Single substitutions in a minibinder against a putative redox protein from Pseudomonadota

The target surface covered by the binder was largely helical and rich in lysine and arginine, with a few nonpolar side chains among them. The 74-residue minibinder met it mainly through β-strands and loops. All structures were computed, and the effect of each substitution was inferred from those predictions rather than measured.

Target sequence, possibly a single domain of the protein: MNSSVVCCDRGSSAISRLSIPPVCASIAGYLLRYSSRRTQDESNHRLDRPSGSGHSVQMDGPPDHGGENLGPRPMEMLLMGLGGCSSFDVMNILKKGRQDVTACHTELEAERADAVPSVFTKIHLHFVVTGHNLKEKQVQRAVSLSAEKYCSASIMLENAGVEITHSHEIREAD

Starting binder sequence: MRALLGEPFERETEEGPLRADGFEDDDGDTFAMAEVDGQDSSMVDVDVDVDTLDPEAIADRLVEAVLAELRARR

The two are predicted to dock like this:
């Protein structure tokens, strides 16, 4: 099962878009590491238990605000979580519906309020679903069910007032 | 996407316990999402007149369609 997330957030209030080449990712198989250590000993210890599932993620900031651009921004991590949550649901729904799906990745576009705090106001989820002979109607239903009903992250953000929209495209696998 | 019923529902069937929900997609076509005996998930097209049927009749139609799909798989 393969899925991935592509996030774009380049500004506070403008429609911001950062497209990066999609990478094939399994939600169950992807590992991002967060570490706040500065020594070898602390690194080894923290890598053992950085989260409940035992994984860590490296985050960073842009160079002109004290970061080194070595990982996703904190607000990008929220978008990556949303994309991952919803892609996992899409993959699961299609697999259980007997569709030969091989991968799903999401490309996200987000808008943030021109205010402090600069909360998300709009998020668009574009699902790229890859497989063999996928039925268009089943993919459309899976995407809609995930984004509108089953994805906890999507529901939580909508309840907070974020406008969430979605689209999809289907790719034939080799 | 619109829910046909307010919540998922459960039925005992000859194929085992069934848990299902019904939806109308963006094209106006109705379908069921179901799981039977905790294992057999399906997305099944259902021809349901949501304007004339009460919720129990809608649920009956969803169950009928899901069971027919399961039998067709054998």
């Amino acid at each position: 099962m393969n899925s991935s997330v592509v996030c774009c957030d380049r500004g506070s209030s403008a429609i911001s878009r950062l497209s990066i080449p999609p990478v094939c990712a399994s939600i169950a198989g992807y590992l991002l590491r967060y570490s706040s250590r500065r020594t070898q000993d602390e690194s080894n210890h923290r890598l053992d238990r950085p989260s409940g599932s035992g994984h860590s993620v490296q985050m960073d900031g842009p160079p002109d605000h004290g970061g080194e651009n070595l990982g996703p921004r904190p607000m990008e991590m929220l978008l990556m979580g949303l994309g991952g949550c919803s892609s996992f649901d899409v993959m699961n729904i299609l697999k259980k519906g007997r569709q030969d799906v091989t991968a799903c990745h999401t490309e996200l576009e987000a808008e943030r309020a021109d205010a402090v705090p600069s909360v998300f106001t709009k998020i668009h989820l574009h699902f790229v679903v890859t497989g063999h002979n996928l039925k268009e109607k089943q993919v459309q239903r899976a995407v809609s069910l995930s984004a509108e009903k089953y994805c906890s992250a999507s529901i939580m953000l909508e309840n907070a007032g974020v406008e969430i929209t979605h689209s999809h495209e289907i790719r034939e696998a080799d | 996407m619109r829910a046909l019923l307010g919540e998922p529902f459960e039925r005992e069937t000859e194929e085992g316990p069934l848990r299902a929900d019904g939806f109308e997609d963006d094209d106006g076509d109705t379908f069921a999402m179901a799981e039977v005996d905790g294992q057999d998930s399906s997305m099944v097209d259902v021809d349901v007149d949501v304007d004339t049927l009460d919720p129990e009749a809608i649920a009956d139609r969803l169950v009928e369609a899901v069971l027919a799909e399961l039998r067709a798989r054998r």

In the starting model, binder residues Met1, Phe23, Phe31 and Met33 gathered around target Leu145. Binder Asp25, Asp27 and Asp29 formed salt bridges with target Lys137, while Asp25 and Asp45 paired with target Arg141. The binder's fourth strand also reached target Lys96 and Gln138. Each candidate was compared with the parent, meaning the best design up to that point.

Phe31→His, in the binder's third strand, likely disfavored complex formation by a wide margin. The phenyl ring had rested against target Arg141 and Leu145, whereas the histidine candidate could not be placed reliably on the target. Histidine is also aromatic, but it is smaller and more polar, which may have suited the leucine poorly.

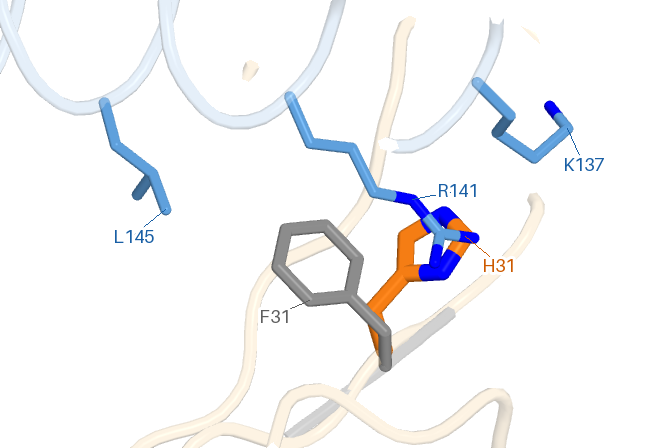
Phe31→His overlaid on the parent's pose near target Lys137, Arg141 and Leu145, with the old side chain in gray, the new one in orange and target residues in blue. These views use one predicted model apiece and draw its polar contacts as dashes; the description keeps to bonds found in a majority of the models.

The Phe23→Asn variant showed greatly reduced predicted binding. Phe23, in the second strand, had contacted target Leu145, and with asparagine no dependable binding arrangement emerged. A short polar amide probably could not replace the ring's hydrophobic surface.

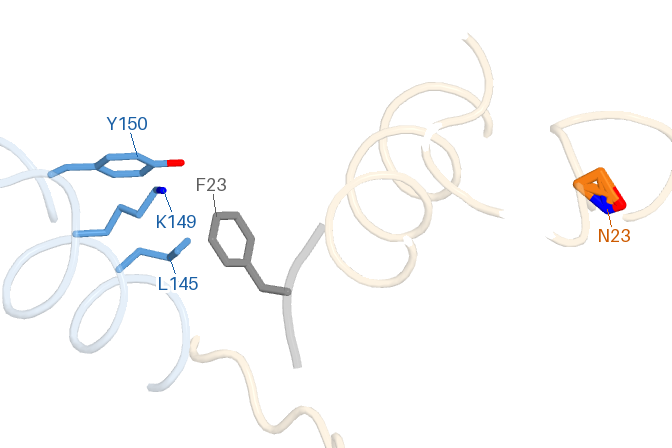
Phe23→Asn overlaid on the parent's pose, with target Leu145, Lys149 and Tyr150.

Phe31→Met was informative because it impaired predicted binding. Methionine kept the contact with target Arg141 but lost the one with Leu145. A flexible nonpolar chain thus appeared to do only part of the work of the broad phenyl ring.

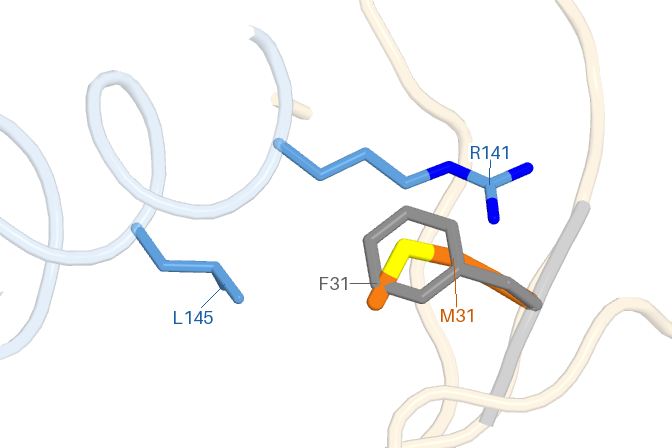
Phe31→Met with target Arg141 and Leu145.

Asp25→Tyr was expected to weaken binding severely. From the second strand, the aspartate had formed salt bridges with both target Lys137 and Arg141, and the tyrosine candidate's position on the target was uncertain. Removing a negative charge shared by two basic residues was a plausible cause.

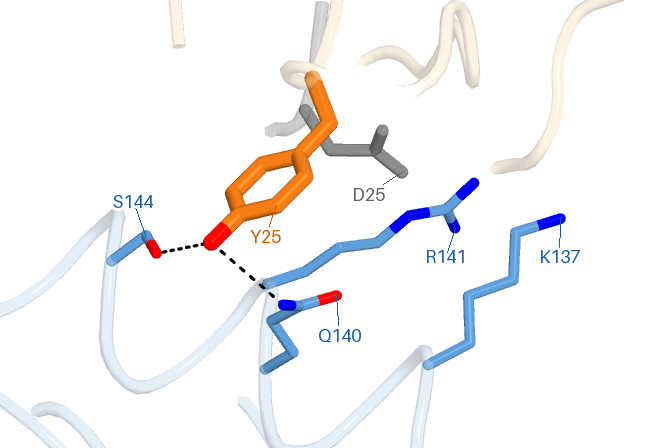
Asp25→Tyr with target Lys137, Gln140, Arg141 and Ser144.

Given Phe23→Glu, the binder was predicted to bind the target far worse. The parent's ring contact with target Leu145 gave way to a complex that could not be modelled with confidence. Like asparagine, glutamate failed to replace phenylalanine, suggesting that this position needed nonpolar bulk despite the many positive charges on the target.

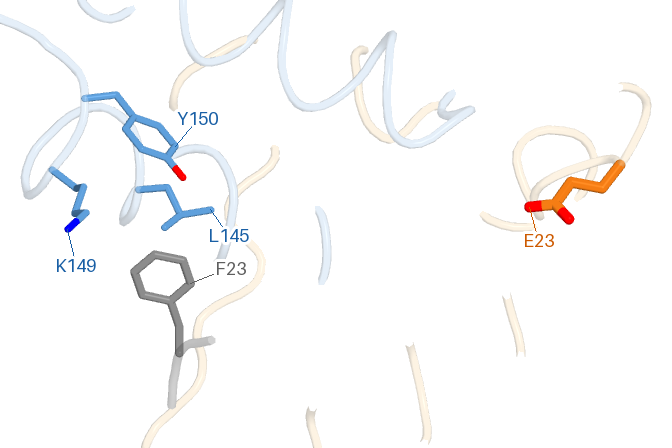
Phe23→Glu overlaid on the parent's pose, with target Leu145, Lys149 and Tyr150.

Asp27→Tyr likely disfavored complex formation strongly. This loop aspartate had paired with target Lys137, and the tyrosine candidate had no well-defined placement. Its charge may have been needed even with two other aspartates serving the same lysine, although the bulky ring could also have disturbed the loop.

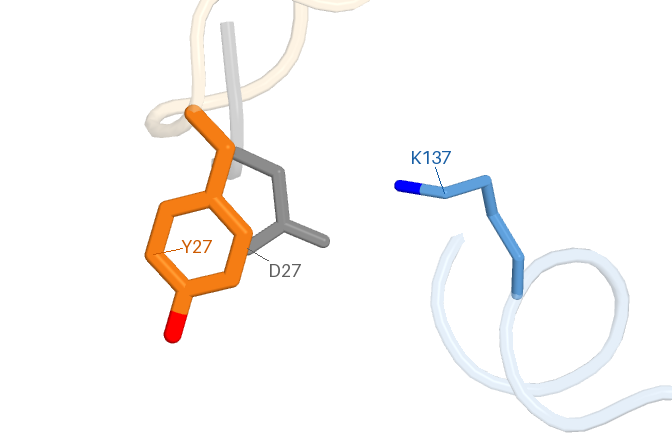
Asp27→Tyr overlaid on the parent's pose, with target Lys137.

The Ala3→Ser variant showed improved predicted binding and became the parent. Neither residue at this N-terminal loop position touched the target consistently. Elsewhere, binder Ser42 replaced Ser41 against target Lys96, and binder Met43 gained contacts with target Gly97 and Ala142. The benefit was presumably indirect, and the contacts did not reveal how serine produced it.

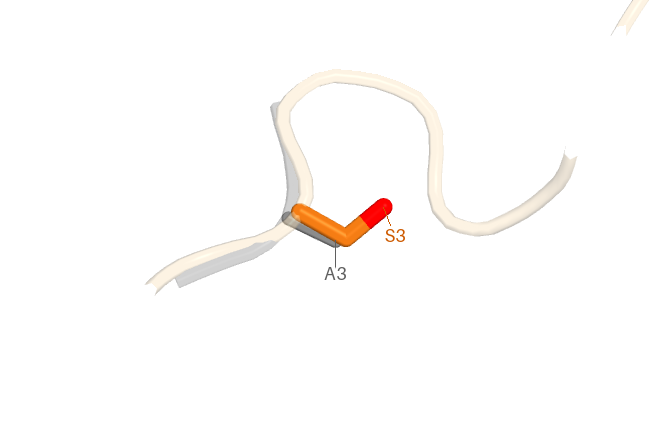
Ala3→Ser, with no target residue close enough to be drawn.

Leu62→Ile was informative because it improved predicted binding, and it was carried forward with Ser3. This position in the binder's helix made no stable target contact before or after. However, binder Met33 reached target Ile93, binder Asp40 formed a salt bridge with target Arg98, and binder Ser41 donated a hydrogen bond to the backbone of target Lys96. Binder Asp40 and Ser42 stopped packing against that lysine, and Met43 left target Gly97. The β-branched side chain may have altered the binder's internal packing enough to reposition these strands.

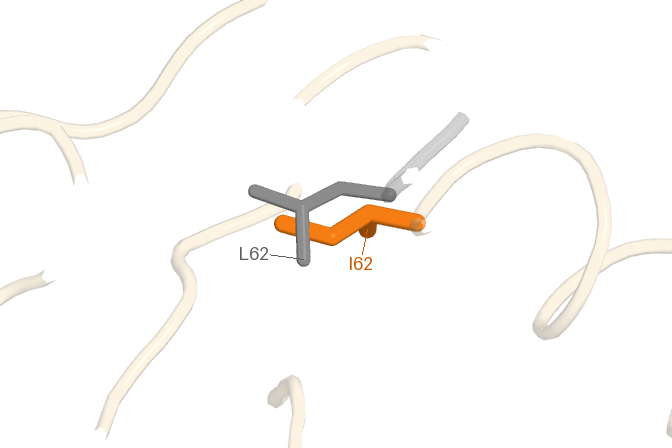
Leu62→Ile, with no target residue near enough to be shown.

Pro17→Arg was expected to leave binding about as it was, and it was not retained. Neither side chain at this second-strand position engaged the target steadily, consistent with the site tolerating a large chemical change.

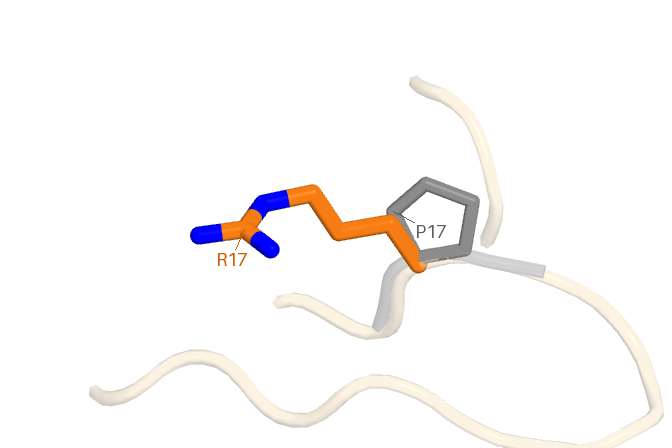
Pro17→Arg, with no target residue within drawing range.

With Ser42→Gly, the binder was predicted to bind the target worse. In the fourth strand, Ser42 had made a backbone-to-backbone hydrogen bond with target Lys96, whereas glycine only grazed Lys96 and Gly97. Binder Ser41 lost its side-chain hydrogen bond and packing with Lys96, and binder Asp40 lost its salt bridge with target Arg98. New contacts from Asp40 to target Lys96 and from binder Met43 to target Ala142 did not compensate. Glycine's flexibility may have loosened the strand.

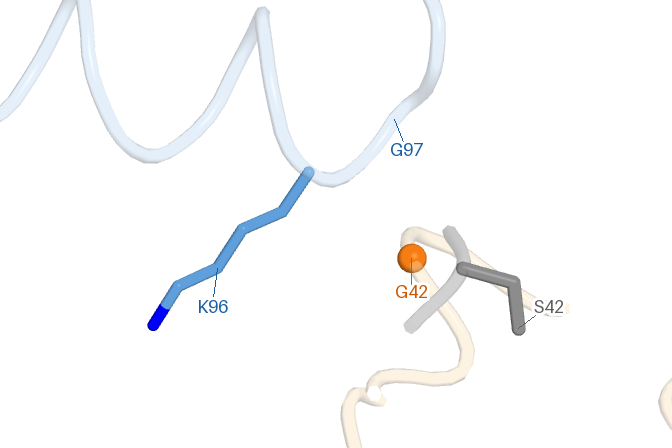
Ser42→Gly with target Lys96 and Gly97.

Ser41→Val likely left complex formation essentially unaffected, and the parent was kept. Serine had packed against target Lys96 and hydrogen-bonded to both its backbone and target Arg98, while valine made no lasting contact. The binder also lost the Met33 contact with target Ile93, the Asp40 salt bridge and the Ser42 backbone bond. In exchange, Asp40 and Ser42 settled against target Lys96, and Met43 against target Gly97. The strand apparently had a second, comparable way to sit.

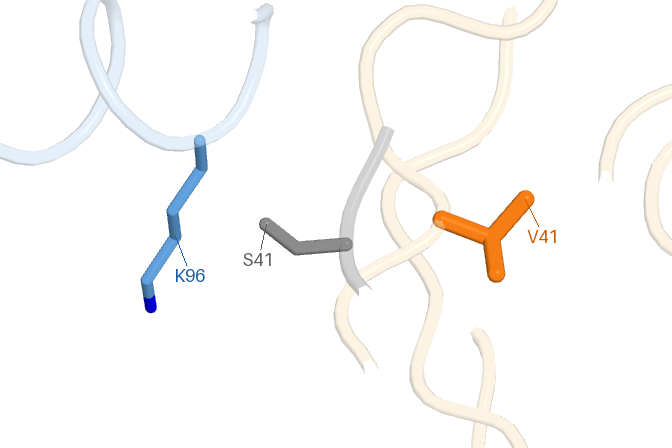
Ser41→Val with target Lys96.

The Ser41→Asp variant showed reduced predicted binding. Aspartate still touched target Lys96 and kept the backbone hydrogen bond to target Arg98, but it lacked serine's hydroxyl donor and formed no salt bridge. The Asp40 salt bridge and Ser42 backbone bond also disappeared. Valine had lost these too, so the difference may have been that aspartate brought no compensating contacts.

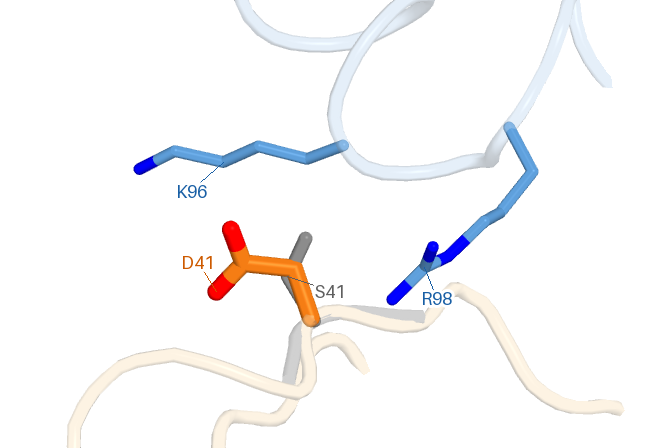
Ser41→Asp with target Lys96 and Arg98.

Asp29→His was informative because it sharply impaired predicted binding. In the third strand, Asp29 had both packed against target Lys137 and paired with its charge. The histidine candidate yielded no trustworthy complex, probably because a largely neutral ring could not sustain that salt bridge.

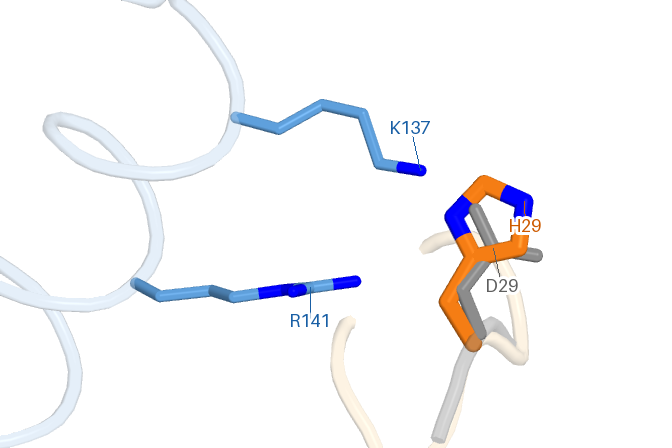
Asp29→His with target Lys137 and Arg141.

Asp25→Asn was expected to weaken binding drastically. In place of the parent's salt bridges to target Lys137 and Arg141, the model offered no reliable arrangement. Asparagine nearly matches aspartate in size and shape, so this result, together with the tyrosine candidate, pointed to the negative charge as the key property.

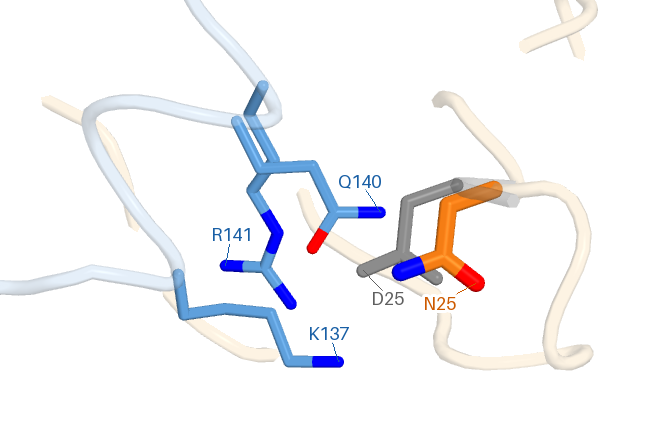
Asp25→Asn overlaid on the parent's pose, with target Lys137, Gln140 and Arg141.

Given Phe31→Gln, the binder was predicted to bind the target much worse. The ring had covered target Arg141 and Leu145, and without it the binder's placement became uncertain. Both polar replacements at this position fared worse than methionine, suggesting that hydrophobicity mattered and that the phenyl ring supplied it best.

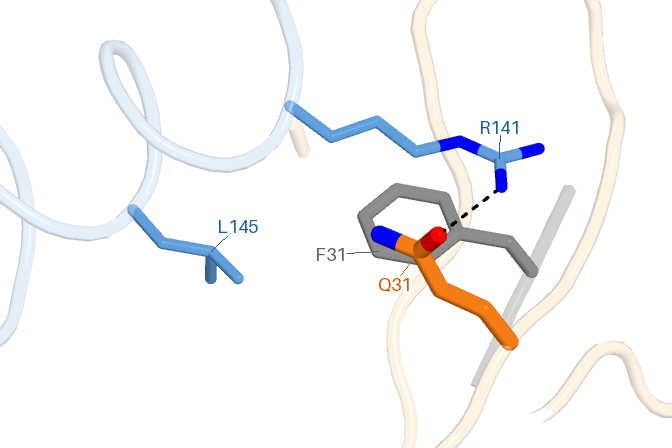
Phe31→Gln with target Arg141 and Leu145.

The best design overall carried Ala3→Ser and Leu62→Ile. Its interface was modelled with confidence, and its predicted binding was far better than that of the starting design.

Final binder sequence: MRSLLGEPFERETEEGPLRADGFEDDDGDTFAMAEVDGQDSSMVDVDVDVDTLDPEAIADRIVEAVLAELRARR

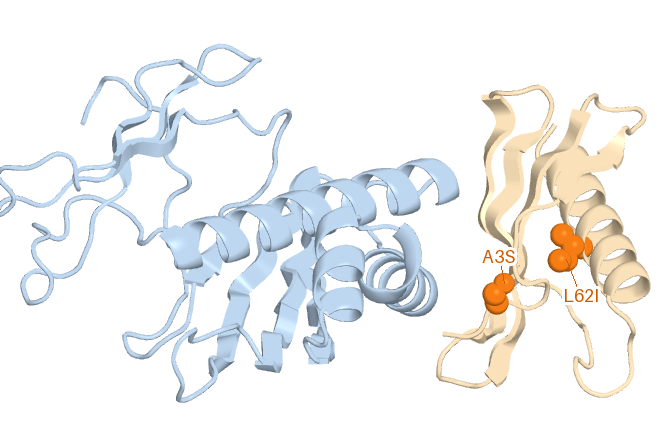
The final complex, with the target in pale blue, the binder in pale orange and the side chains that differ from the start as orange spheres.

Overall, the predictions favored a binder that covered target Leu145 with large hydrophobic side chains and met target Lys137 and Arg141 with negative charge. This meant phenylalanine at binder positions 23 and 31 and aspartate at 25, 27 and 29. Binder Met1, Met33, Met43, Asp40 and Asp45 added contacts but were not varied. Near target Lys96, the predictions preferred serine to glycine at binder position 42 and accepted serine or valine at 41. Both gains arose away from the interface, from Ser3 and Ile62. The substitutions to avoid, by these predictions, were polar residues at either phenylalanine, methionine at 31, removal of charge from the three aspartates, glycine at 42 and aspartate at 41.